Q: A glutamine on a target helix, neighbored by leucines and a phenylalanine, sits where the first and third helices of a 70-residue minibinder come to rest. The target is a bacterial pyridoxamine 5'-phosphate oxidase N-terminal domain-containing protein.

Target sequence: MVARLVREQPYAVLCTQGEGQPYGSLVALAVSDDLRSAVFATPITTRKYRLLCDCDHVALVIDSRSHSSADMMQIEAVTATGRARQVSPGADYEQEANLLVARHPQLELFVGSPTTALFHVDIIRYFHVTRFQEVRQWTLTRG

Starting binder: SDEEENEEIDLSGMSDAEIIARIMEALEKGEISPKKFMEILEGLSYELQLILRALASDFFNEYYERNRNN

Modelled complex:
Amino acid sequence: MVARLVREQPYAVLCTQGEGQPYGSLVALAVSDDLRSAVFATPITTRKYRLLCDCDHVALVIDSRSHSSADMMQIEAVTATGRARQVSPGADYEQEANLLVARHPQLELFVGSPTTALFHVDIIRYFHVTRFQEVRQWTLTRG
Amino acid sequence: SDEEENEEIDLSGMSDAEIIARIMEALEKGEISPKKFMEILEGLSYELQLILRALASDFFNEYYERNRNN
Repeated sequence: MVARLVREQPYAVLCTQGEGQPYGSLVALAVSDDLRSAVFATPITTRKYRLLCDCDHVALVIDSRSHSSADMMQIEAVTATGRARQVSPGADYEQEANLLVARHPQLELFVGSPTTALFHVDIIRYFHVTRFQEVRQWTLTRG
Repeated sequence: SDEEENEEIDLSGMSDAEIIARIMEALEKGEISPKKFMEILEGLSYELQLILRALASDFFNEYYERNRNN
């Protein structure tokens, strides 16, 4: 259920912070098949980039969008928390960029720009809120 | 005028990937204003509008902060 929600929603709110002040921004996101990582890209001139340079603690908020036959009772949200790191140029960059482009083909050329940064998020924990106000969480382990 | 002609971006024949890269390059180089960026968005598909808003809106927040201090 979390896997389907996360795979179906191509965007997330990235939560960052600076000096204790939270900041949220929209990102086009790709989550790995094993749900352990996510990738997004941003111009280096953005506020989110500047904040990520100083603090790697992040959250990603992904909400469910109902199909046309669904009603407001299908309100689900997932929060993933973890650590973001900028992907270094080279083979690792190409591998991570391919993951993002597989989800978002429209970013194929953007990820190649010299002023674009790519971030890998190591996801540590998921929080799932169902439509019945139930909150579940679990911590991912290494390996 | 040349400046007005240079703000016009010809997107005909471009793929979605080419459109995004071209628009973001123009924005980052200061070749188009935020107003012109919004005008270009209105002519694009909903999916491209959403992606470009995600990529660029946080850019404008830094832009306006710099200009307030000038």

What is the evidence for comparing variants?

A: Every structure and outcome here is computed by a model that predicts structures, and none comes from a binding measurement. Each variant is built on the best design so far and judged against it.

Q: What does D16V, in the binder's first helix, do?

A: It ranks lower than the start. The aspartate rests against target Q106, which valine only grazes. A polar side chain may be the better neighbor for that glutamine's amide. D16 stays.

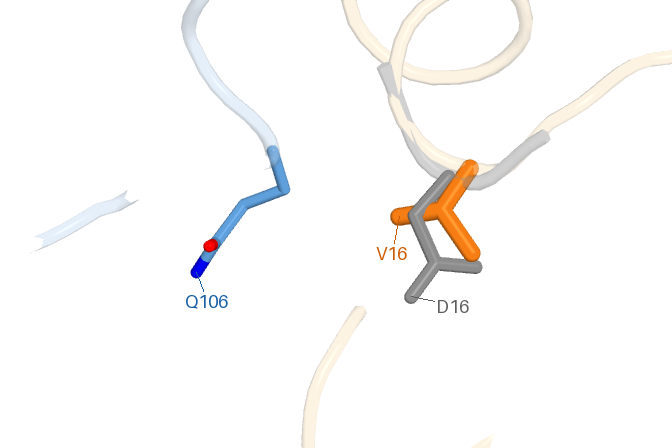
D16V beside target Q106, with the old side chain gray, the new one orange and the target residue blue. The close-ups each come from a single predicted structure, whose polar contacts are dashed; some don't hold up in repeat predictions, and the text doesn't count them.

Q: And A17L, one position along?

A: That variant is predicted to bind worse and is set aside. Alanine touches target Q106 and L109, and leucine reaches E108 as well. The extra contact brings no benefit, perhaps because it puts a bulky hydrophobic group beside a charged one.

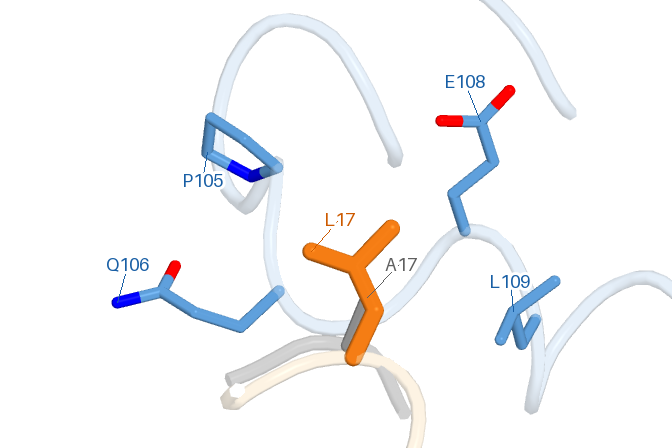
A17L with target P105, Q106, E108 and L109.

Q: What about E7I, in a binder loop?

A: It ranks higher and becomes the best design so far. Neither glutamate nor isoleucine makes lasting contact with the target, so the contacts do not explain the gain.

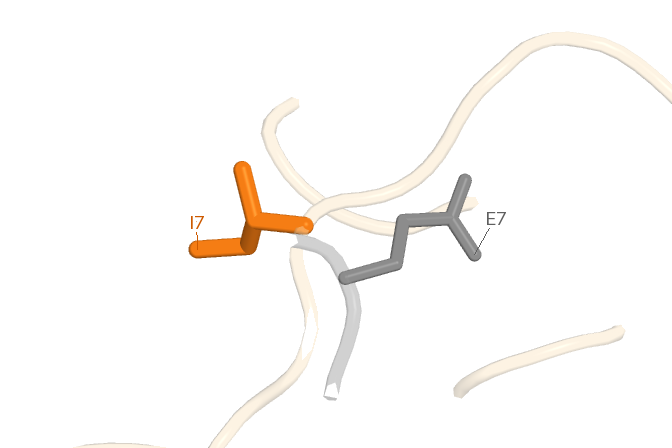
E7I, with no target residue near enough to draw.

Q: How does D58I, in the third helix, fare?

A: It ranks far lower, so D58 stays. The aspartate hydrogen-bonds to target Y23 and to the backbone of R47 and K48, forms a salt bridge with K48, and touches S25 and T46. Isoleucine merely lies against T46 and R47, and binder E62 also loses its salt bridge to target R47. The likely cause is the missing carboxylate, which suits both the positive charge and the backbone amides at the start of a target helix.

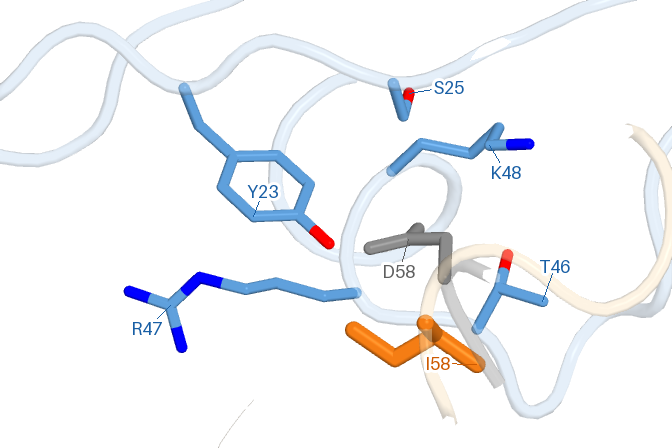
D58I among target Y23, S25, T46, R47 and K48.

Q: What happens with I20V, in the first helix?

A: This swap is predicted to bind better and is carried forward with E7I. Both side chains contact target Q106. Elsewhere, binder I51 gains contact with target A28, H104 and L107, while binder E62 stops leaning on target R50. Trimming a carbon may let the third helix settle more closely around I51.

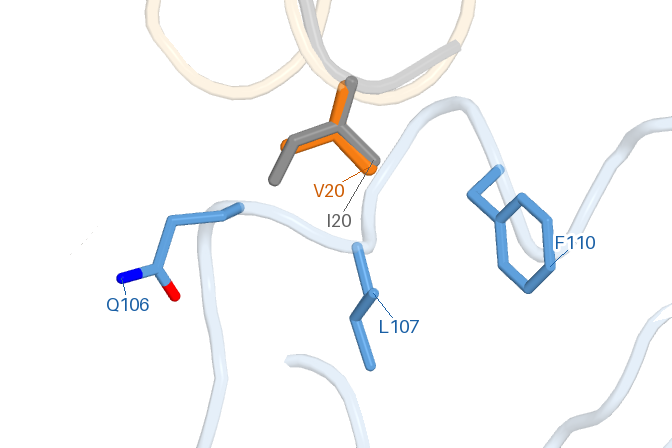
I20V near target Q106, L107 and F110.

Q: And L48N, in the third helix?

A: The ranking is about the same, and L48 remains. Leucine lies against target Q106, whereas the polar asparagine hardly reaches it. Binder D58 also loses its contact with target S25 and its hydrogen bond to the R47 backbone, apparently at little cost.

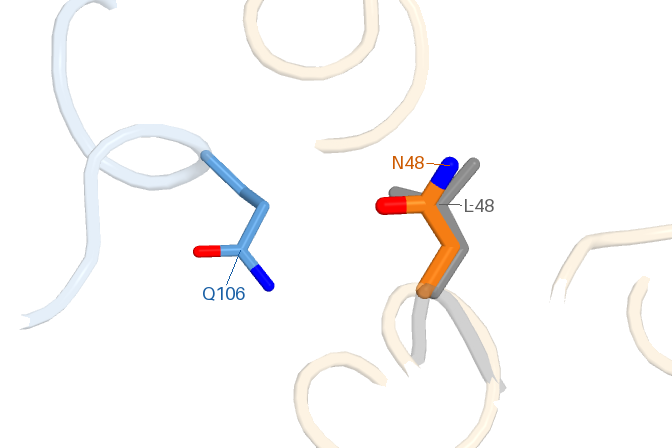
L48N next to target Q106.

Q: What does E47S do, just before it in that helix?

A: It ranks about level and is not adopted. Glutamate and serine both only brush target Y11 and Q106, which suggests the charge contributes little. Binder I51 trades target A28 and Q106 for Y11, and binder E62 picks up target T46.

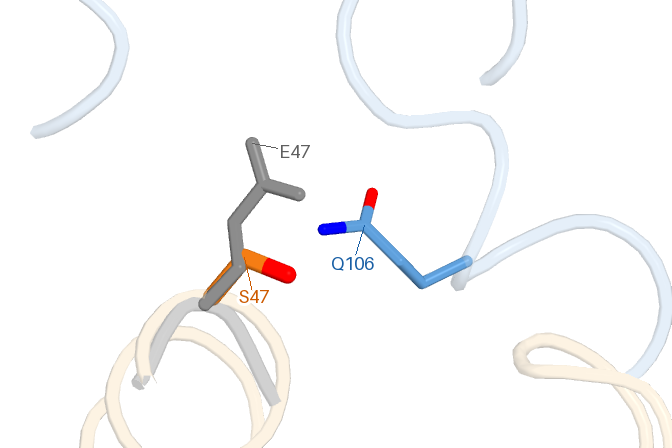
E47S with target Q106.

Q: And E47F at the same position?

A: Predicted binding is worse, so E47 stays. Phenylalanine also just skims target Y11 and Q106, and binder I51 gains target Y11 while losing A28 and H104. Since serine is tolerated, the trouble may be a large hydrophobic ring with nowhere to bury itself.

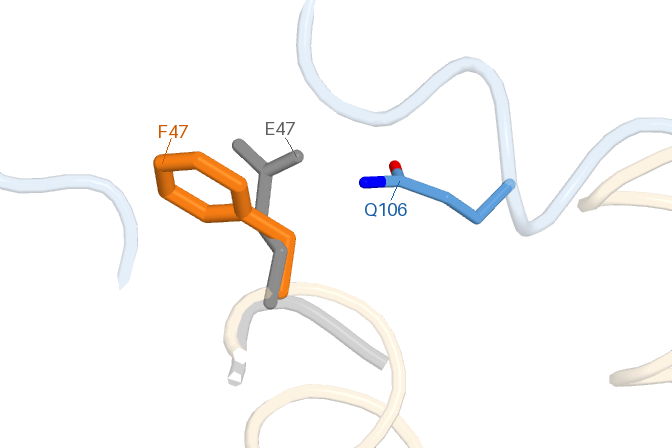
E47F alongside target Q106.

Q: Farther along the third helix, what about F59K?

A: The ranking hardly moves, and F59 is retained. The ring rests on target T45, which lysine scarcely meets. Binder E28 shifts its hydrogen bond from target T115 to T45, possibly making up for that loss.

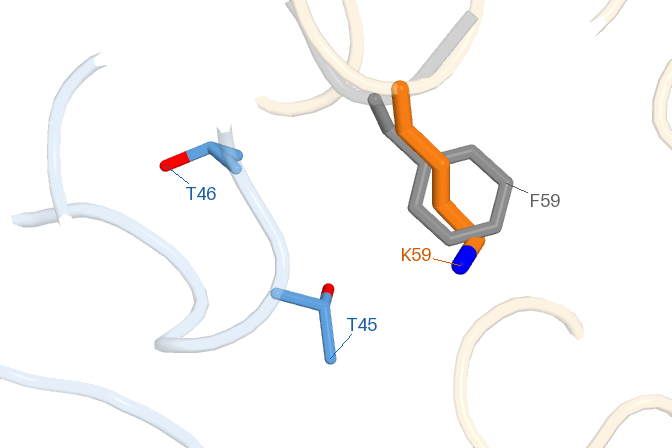
F59K near target T45 and T46.

Q: How does F59Q compare?

A: It too ranks about even with the best design so far, which stays as it is. Glutamine replaces the ring's contact with a hydrogen bond to target T45. Threonine has both a methyl and a hydroxyl, which may be why varied neighbors are acceptable.

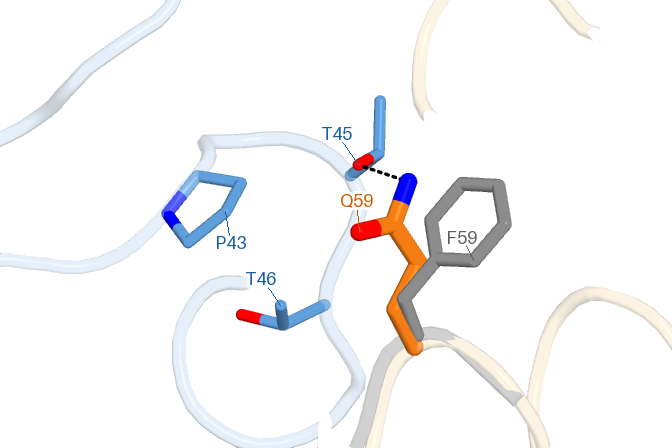
F59Q with target P43, T45 and T46.

Q: Back in the first helix, what does M24L do?

A: It ranks lower, and methionine is kept. Both residues touch target F110, and binder I51 even gains target Y11, so the contacts offer no clear cause. Flexible, unbranched methionine may simply fit the aromatic ring better.

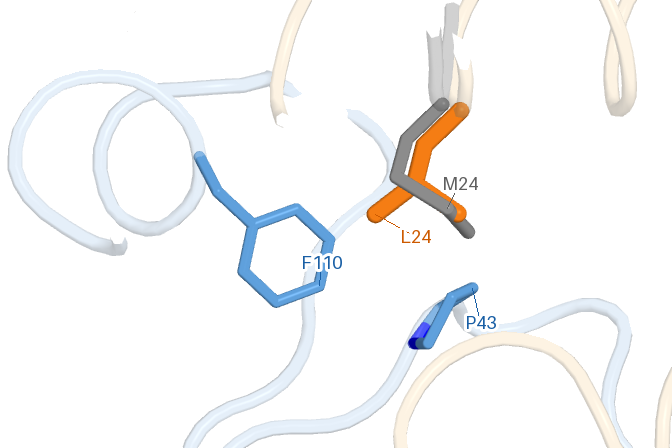
M24L beside target P43 and F110.

Q: And E18Q, in the same helix?

A: Predicted binding is essentially unchanged, so E18 remains. Either side chain lies along target L109. They are similar in shape, and a contact with leucine probably has little use for the charge.

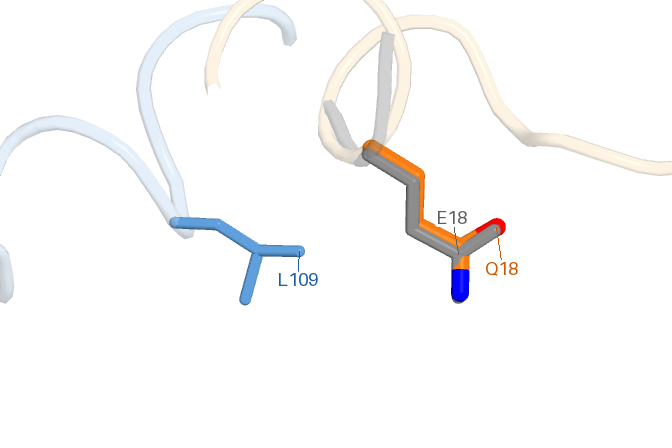
E18Q with target L109.

Q: What does D58I do with I20V now present?

A: It is again predicted to bind far worse and is dropped. Isoleucine touches target T46 and K48 but makes none of the aspartate's hydrogen bonds or its salt bridge. Binder N61 also loses a hydrogen bond to target Y23. The polar network appears to matter in both backgrounds.

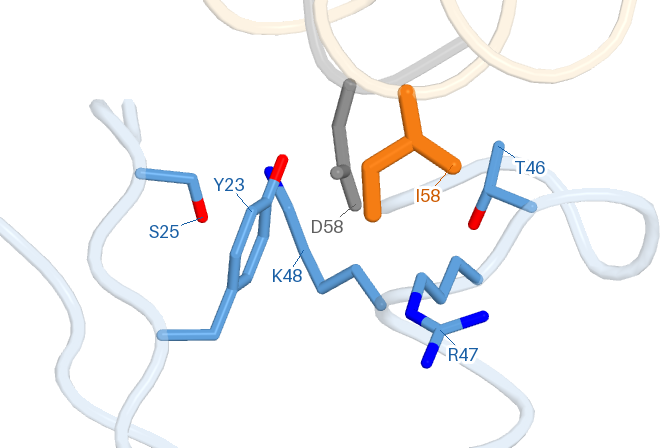
D58I with target Y23, S25, T46, R47 and K48.

Q: What about D58Y?

A: It ranks lower, leaving D58 in place. Tyrosine lies against target T45 and T46, and the bonds to Y23, R47 and K48 disappear. Binder E62 also loses its salt bridges to target R47 and R50. A hydroxyl on a large ring seems a poor substitute for a compact negative charge.

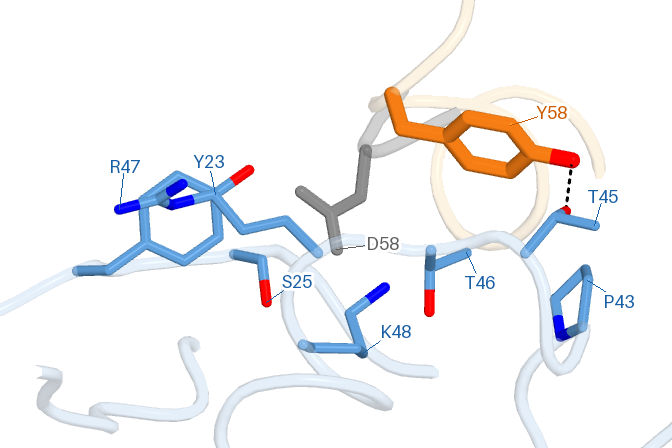
D58Y among target Y23, S25, P43, T45, T46, R47 and K48.

Q: How does A21L, in the first helix, turn out?

A: It ranks much the same and is not kept. Alanine and leucine both contact target L109, though binder A17 loses touch with target Q106. There seems to be room for the bulk, but no net reward.

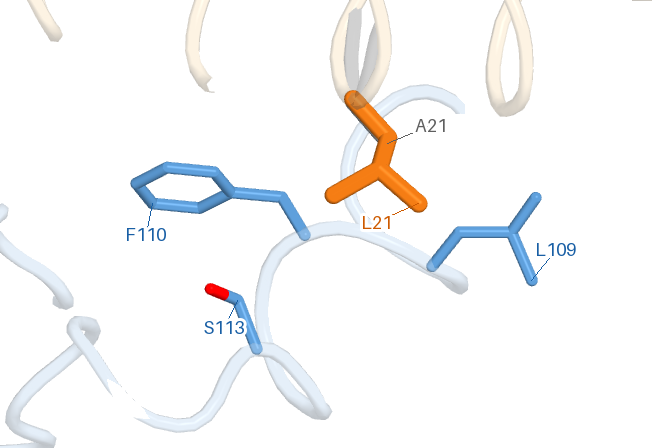
A21L near target L109, F110 and S113.

Q: And F60I, in the third helix?

A: This variant ranks higher and becomes the best design so far. Neither side chain holds a contact with the target. However, binder F59 gains target P43 and T46, and binder I51 gains target Y11, while binder D58 and E62 ease away from target S25 and R47, respectively. The benefit may be indirect, through a shift in how the helix sits.

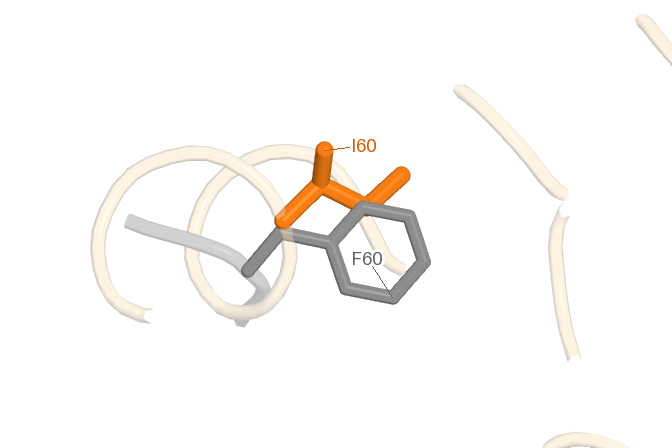
F60I, with no target residue within drawing range.

Q: Which design is best overall?

A: E7I/I20V/F60I, which ranks far higher than the start and has a confidently predicted interface.

Its sequence: SDEEENIEIDLSGMSDAEIVARIMEALEKGEISPKKFMEILEGLSYELQLILRALASDFINEYYERNRNN

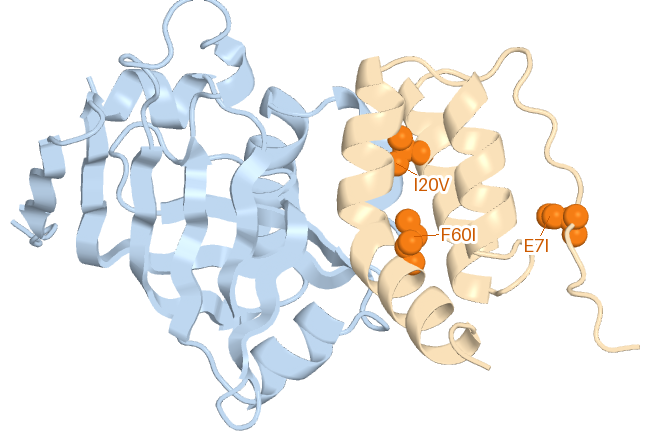
The whole final complex, with the target pale blue, the binder pale orange and the side chains that differ from the start as orange spheres.

Q: What does this target want from a binder?

A: The predictions most strongly favor aspartate at binder position 58, bonding to target Y23 and K48. Polar partners surround it in the final model: binder N61 hydrogen-bonds to target Y23, and binder E62 and E65 form salt bridges with target R50 and R47.

The target helix bearing Q106, L107, L109 and F110 is met largely by hydrophobic side chains. On the binder, the predictions favor small alanine at 17, valine at 20 and flexible methionine at 24, with aspartate at 16. Binder I51 and L55 also meet that helix, and A54 rests on the target's strands, though no swap tests those three. Away from direct contact, isoleucine is favored at 7 and 60.

Binder positions 18, 21, 48 and 59 tolerate the swaps tried, and 47 accepts serine. The predictions argue against valine at 16, leucine at 17 or 24, phenylalanine at 47 and, above all, giving up the carboxylate at 58.